Student: A lysine on one of the target's strands meets three binder residues in the starting model. The target is a putative leucine-rich repeat domain, L domain-like protein from sunflower (Helianthus annuus), and the binder is a nanobody.

Target: MKAFGDLQLPNLISWSTTDCENLESFPDLQLSKLTMLKEMDIRYCPMMDASFPRGLWPPNLCSLKIGGLKKPISEWGYQNFPASLVKLELRGEPDVRNFSQLSHFFPSSLTSLDIYEFHNLESVSRGLQHLTSLQHLTISRCPKVNDLPETLLPSLLSLTILYGCPKLKERCEGRGSHYWPLISHIPKIQIEWRYLFIKYPLIYI

Starting binder: QVQLQESGGGLVQAGGSLRLSCAVSGITFSHADMYWYRQAPGKQRELVAIIYIRGSADYADSAKGRFTISRDNTKNTVYLQMDNLKPEDTAVYYCNAEYGFGDYWGQGTQVTVSS

In silico complex, binder last:
Amino acid sequence: MKAFGDLQLPNLISWSTTDCENLESFPDLQLSKLTMLKEMDIRYCPMMDASFPRGLWPPNLCSLKIGGLKKPISEWGYQNFPASLVKLELRGEPDVRNFSQLSHFFPSSLTSLDIYEFHNLESVSRGLQHLTSLQHLTISRCPKVNDLPETLLPSLLSLTILYGCPKLKERCEGRGSHYWPLISHIPKIQIEWRYLFIKYPLIYI
Amino acid sequence: QVQLQESGGGLVQAGGSLRLSCAVSGITFSHADMYWYRQAPGKQRELVAIIYIRGSADYADSAKGRFTISRDNTKNTVYLQMDNLKPEDTAVYYCNAEYGFGDYWGQGTQVTVSS
């Protein structure tokens, strides 16, 4: 599919384009017509060479997964995400060394942020300060990251450090680690594994 | 309906090998990141290996050099080749798929390594 040109699917609730190897653009004037769309996954679309300068996202979008596009998100302009957007997952880009380079991209409505495959990212302590609603932070395959956004840690309900984060693991793991005093209050901490207990019902049943 | 069905578990002597398989239906398999986890009695479930949609892989330290994750997108199947097995590898092994906004689990297959 080379283009997302037919928007005659007004009842679509969830859309994933991880098989969109030939998708080159969205017709940005037509995304706003997808009023039922809650979830959108545009990771791994290597031919996607479009910025979204008008930012006409589906008006009720709640969850977005994005990254691996031909035009990197670091080159996008401001995005007018809907206020309903609460979950964001980002696949990394090689030229990003700290999140101040992407601070314009992160909407303040977020409650959940997942980042992965930022191979050159060194710091997440800056660029996220405006995310005062954030409750869930997941970091995966970010080998050079060695800090956390300390001003956000008091409000977290979960912190997940998946595989491929050796520097962050060392600083967070165990009672003697650098970050343990700042994260030990968090109800759910996961390091180097992904539990079905992100599926808490098994714990509380 | 999404289904993940593990197979290939069983009893093996230390130093032996097993190959686990997980057949997946109900999703577009080639667009799922695939995971193997394990859980020993009385222990937390732990990640063993990941194979990403693009074919690269990551391994837990306990698995590096001994286990190999692979996928066959024509058969909608992910594999875990386990070599040089040790008694501490005894666990239930779970297949897990991340696809779009869904997170799907198999029921698990028992691996028992005798000394």

What surrounds that lysine?

Tutor: Target Lys65 forms a salt bridge with binder Glu98, hydrogen-bonds to the backbone of Gly100 and lies against Phe101, all in CDR3. Every structure and outcome here is a computed prediction, not a measurement.

Student: What happens when binder Asn96 goes to Gln and Phe101 to Lys?

Tutor: The pair comes out behind in the prediction, with no reliable pose. Asn96 has no stable contact, but Phe101 rests on target Glu39, Met40, Asp41, Ser63 and Lys65. Losing that broad ring may be the cost, though neither mutation is isolated.

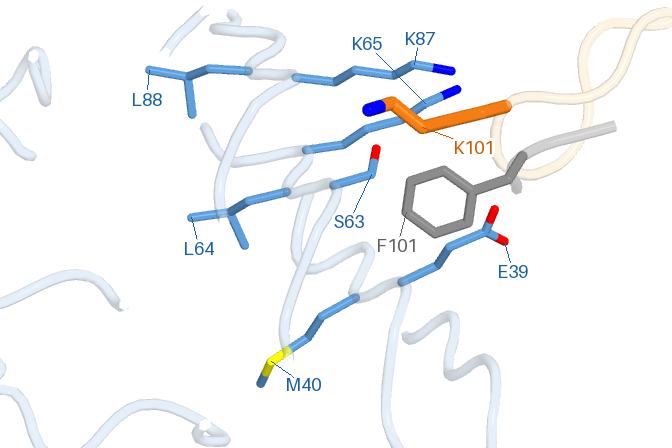
Phe101 to Lys overlaid on the earlier pose, old side chain gray and new orange, with target residues including Glu39, Met40 and Lys65 in blue. Here and below, any dashes link polar atoms that lie close in one sampled model; the text goes by what most predictions agree on, which may be fewer bonds.

Student: And Asn96 to Phe with Gly100 to Asp?

Tutor: Together they are predicted to be harmful. The variant cannot be placed confidently, so the fate of the backbone bond to target Lys65 is unknown. Target Glu39 and Asp41 might repel the added carboxylate.

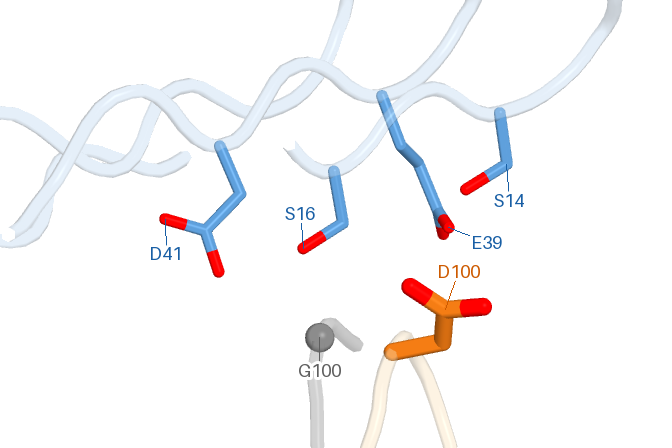
Gly100 to Asp overlaid on the earlier pose, near target Ser16, Glu39 and Asp41.

Student: What about His31 to Glu with Tyr52 to Phe?

Tutor: This trial comes out behind in the prediction. Originally, His31 in CDR1 touches target Thr18, and Tyr52 in CDR2 lies against target Arg141. Without a dependable new pose, contacts cannot implicate either the added charge or the missing hydroxyl.

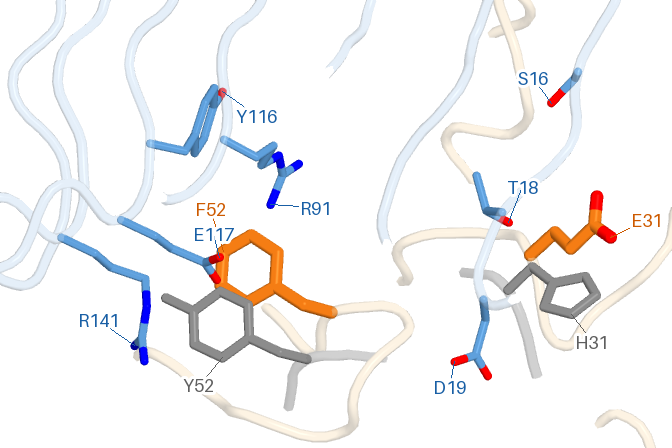
His31 to Glu and Tyr52 to Phe, with target residues including Thr18 and Arg141.

Student: Tyr99 to Trp, in CDR3?

Tutor: It is predicted to be helpful and gives the new running best. Neither ring holds a steady target contact here, so the contacts leave the gain unexplained.

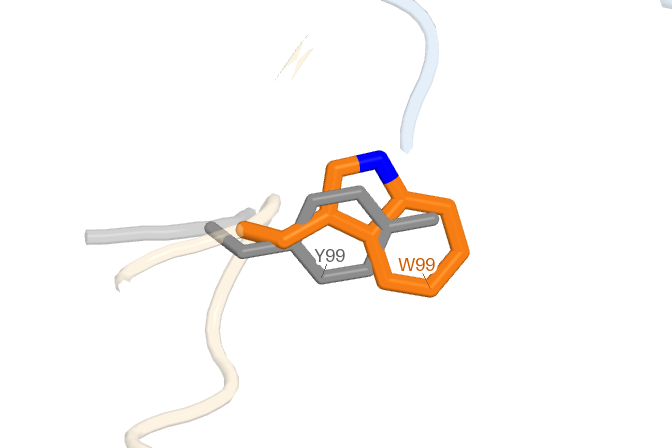
Tyr99 to Trp, with no target residue close enough to draw.

Student: How does Gly100 to His fare on that design?

Tutor: It comes out far behind in the prediction, with no trustworthy pose. Glycine's backbone bonds to target Lys65, and a bulky ring may be hard to accommodate there.

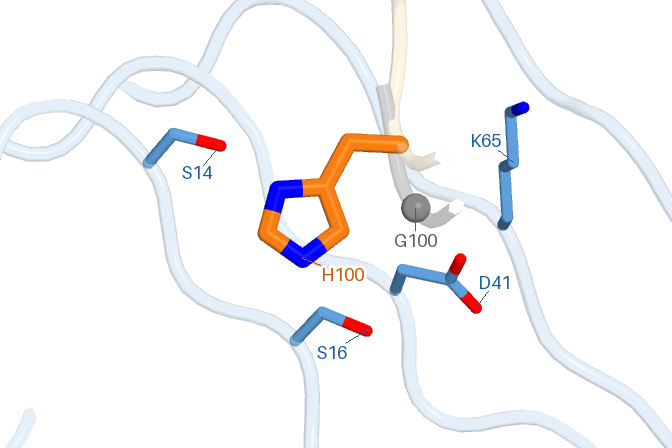
Gly100 to His, near target Ser16, Asp41 and Lys65.

Student: And Asp33 to Glu, in CDR1?

Tutor: That comes out ahead in the prediction and is kept. Aspartate has no lasting partner, whereas glutamate forms a salt bridge with target Arg91. The extra methylene probably brings the same charge within reach.

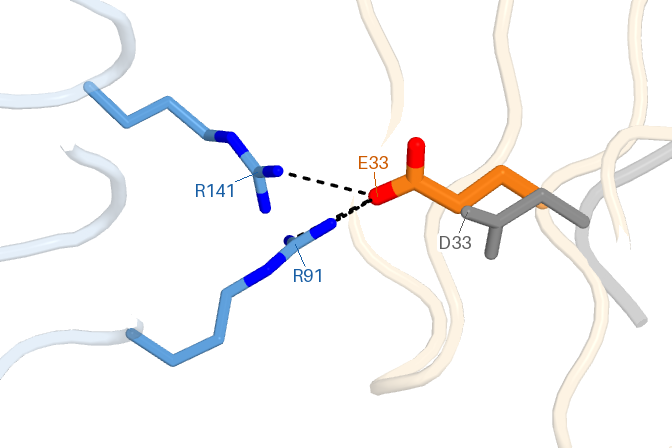
Asp33 to Glu, with target Arg91 and Arg141.

Student: What about His31 to Glu with Ile50 to Met?

Tutor: The combination is predicted to be very harmful. Position 31 trades its current hydrogen bond to target Thr17 for packing on Thr18, while position 50, in CDR2, loses target Tyr163. The binder shifts, gaining contacts with target Trp193 and Asp19 but pulling its Thr28 off target Thr18. Either mutation could be responsible.

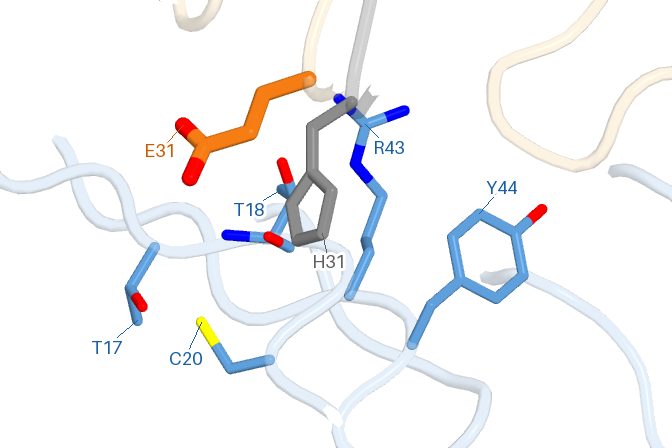
His31 to Glu, near target Thr17, Thr18 and Tyr44.

Student: Tyr52 to Thr with Ile53 to Tyr, both in CDR2?

Tutor: They come out behind in the prediction. The short threonine only grazes target Arg141, while position 53 still meets target Tyr44. As the pose moves, binder His31 gains that tyrosine, Arg54 loses it, and Glu98 pairs with target Arg43. These gains may not repay losing an aromatic face against arginine.

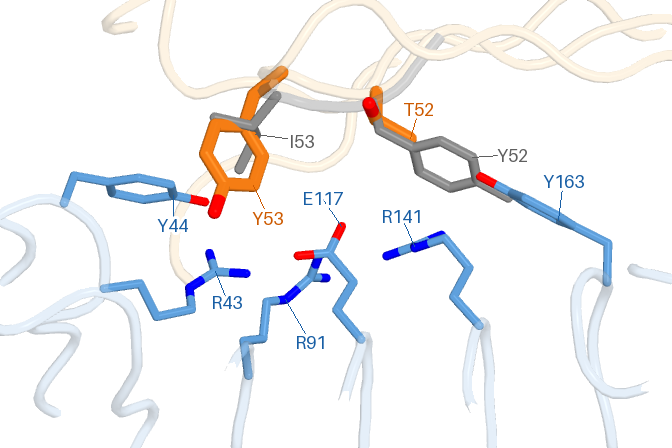
Tyr52 to Thr and Ile53 to Tyr, with target residues including Tyr44 and Arg141.

Student: What does Gly100 to Ser do?

Tutor: It is predicted to be very harmful in this design. No reliable pose emerges to show whether the backbone bond to target Lys65 survives.

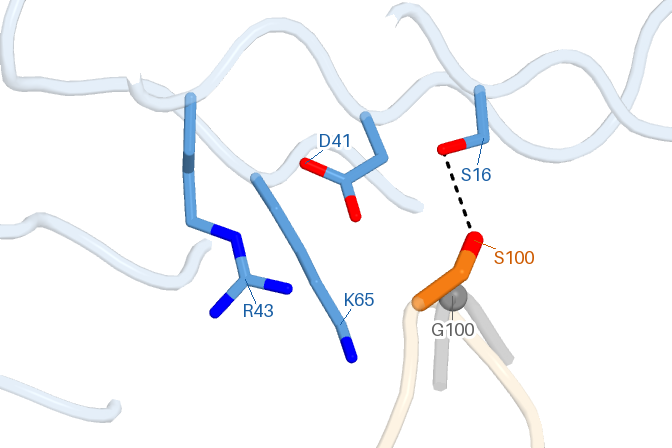
Gly100 to Ser, near target Ser16, Asp41, Arg43 and Lys65.

Student: And Thr28 to Leu with Tyr35 to Phe, in CDR1?

Tutor: This pair comes out ahead in the prediction and joins the running best. Leu28 keeps the contact with target Thr18, while position 35 moves from target Arg194 to Trp193 and Lys199. In the shifted pose, binder His31 engages target Tyr44 and binder Ile50 reaches target Trp193, although Glu98 loses its bridge to target Lys65. Greasier packing may help, but neither mutation earns separate credit.

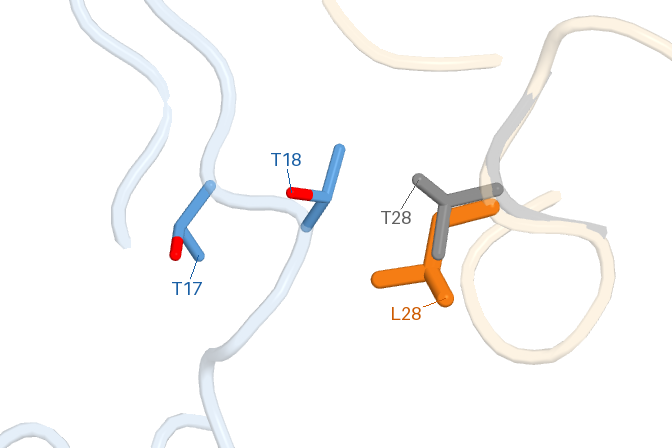
Thr28 to Leu, beside target Thr17 and Thr18.

Student: How does Gly100 to Ser fare on this version?

Tutor: It comes out far behind in the prediction. Serine keeps the backbone bond to target Lys65 and adds a hydrogen bond to target Ser16. However, the binder shifts: its Ser56 bonds to target Arg141, while its Glu33 loses a salt bridge to that arginine. That exchange may outweigh the local gain.

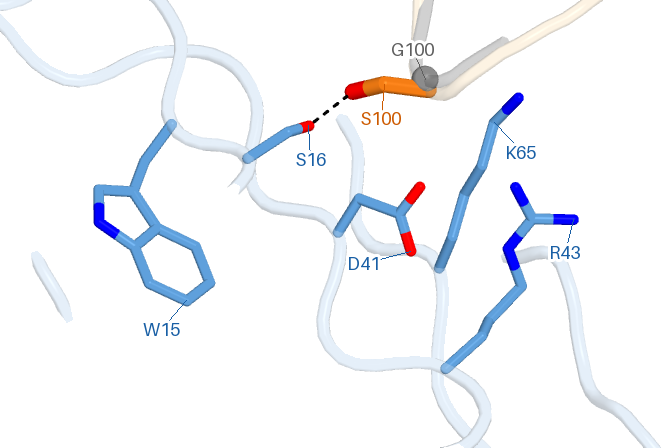
Gly100 to Ser, with target Trp15, Ser16, Asp41 and Lys65.

Student: Suppose Phe35 to Tyr accompanies Gly100 to Ser?

Tutor: That is predicted to be very harmful. The bond to target Lys65 persists, but position 35 leaves target Trp193 and Lys199. The altered pose also separates binder His31 from target Tyr44, and binder Trp99 from target Ser16, suggesting a widespread loss of fit.

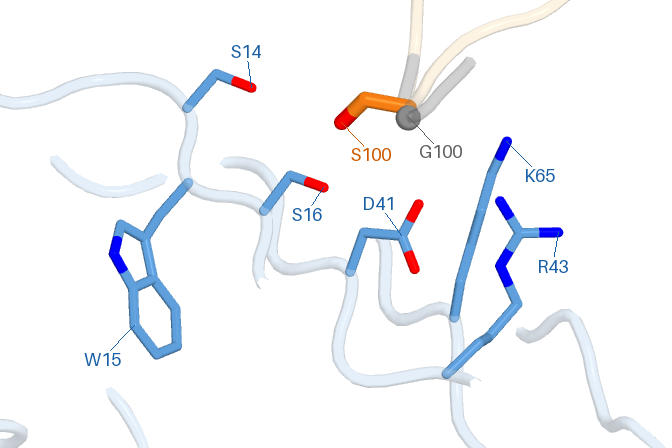
Gly100 to Ser, among target residues including Ser14, Ser16 and Lys65.

Student: What about Trp99 to Asn?

Tutor: The variant comes out far behind in the prediction and has no convincing pose. In the running best, Trp99 now rests on target Ser16, and a small amide probably cannot replace its broad surface.

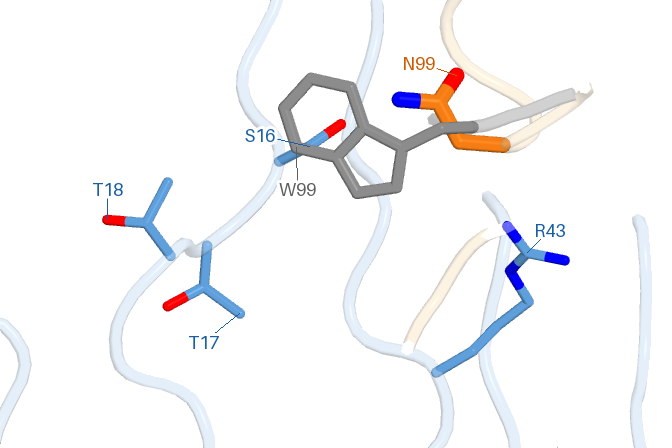
Trp99 to Asn overlaid on the earlier pose, near target Ser16, Thr17, Thr18 and Arg43.

Student: And Ser56 to Gly with Gly100 to Ser?

Tutor: Together they are predicted to be helpful, and both are kept. Ser100 bonds to target Ser16, touches Asp41 and retains the Lys65 backbone bond, while the binder's framework Leu47 gains target Tyr163. Position 56, in CDR2, has no steady contact before or after. Yet Ser100 alone is predicted to harm this same parent, so Gly56 makes the difference, perhaps by removing the hydroxyl that bonds to target Arg141 in the shifted pose.

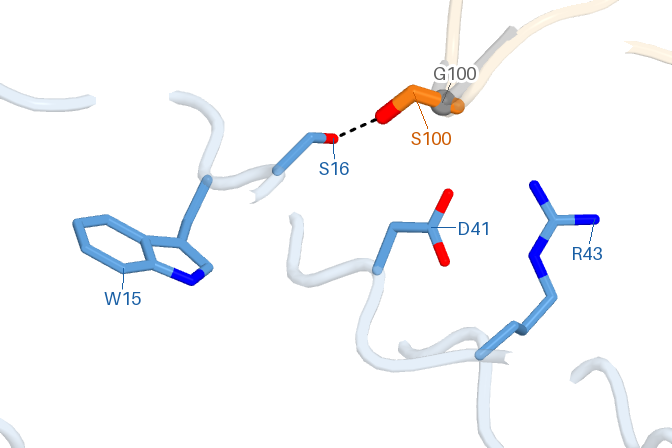
Gly100 to Ser, beside target Trp15, Ser16, Asp41 and Arg43.

Student: Arg54 to His with Ser100 to Thr?

Tutor: They come out far behind in the prediction, without a dependable pose. Histidine may not reproduce binder Arg54's packing on target Tyr44, or threonine's extra methyl may crowd target Ser16 and Asp41.

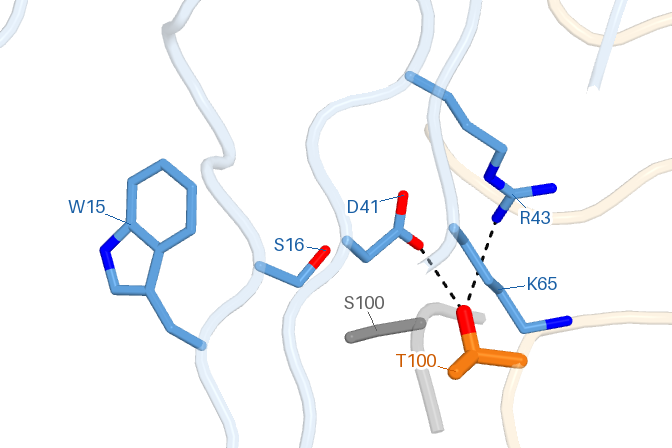
Ser100 to Thr, near target Ser16, Asp41 and Lys65.

Student: Which design is best overall?

Tutor: The one carrying Leu28, Glu33, Phe35, Gly56, Trp99 and Ser100. It comes out far ahead of the start in the prediction, with moderate confidence in its interface.

Final binder: QVQLQESGGGLVQAGGSLRLSCAVSGILFSHAEMFWYRQAPGKQRELVAIIYIRGGADYADSAKGRFTISRDNTKNTVYLQMDNLKPEDTAVYYCNAEWSFGDYWGQGTQVTVSS

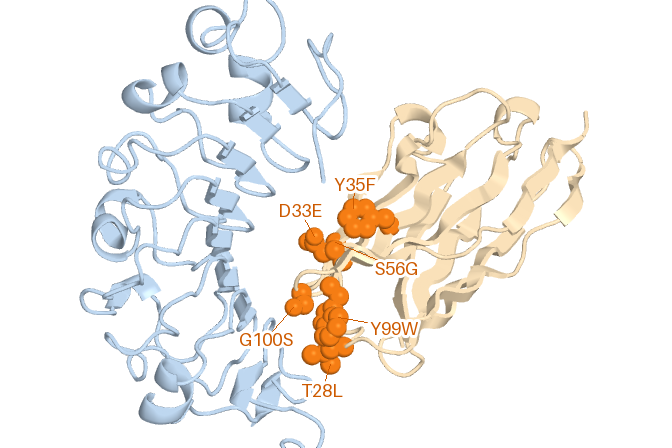
The final complex, target pale blue and binder pale orange, with side chains that differ from the start as orange spheres.

Student: So what does this target want from a binder?

Tutor: The predictions favor hydrophobic side chains at binder positions 35, 47 and 50 against the target's Tyr163 and Trp193 patch, and an acid at binder 33 long enough to reach target Arg91 and Arg141. They retain binder His31, Ile53 and Arg54 around target Tyr44, along with aromatics at binder 52, 99 and 101, though only 99 among those three is changed alone.

Beside target Lys65, they favor a small residue at binder 100: glycine, or serine when paired with Gly56. They disfavor serine there without that partner, the larger replacements tried there, and shrinking Trp99 to asparagine.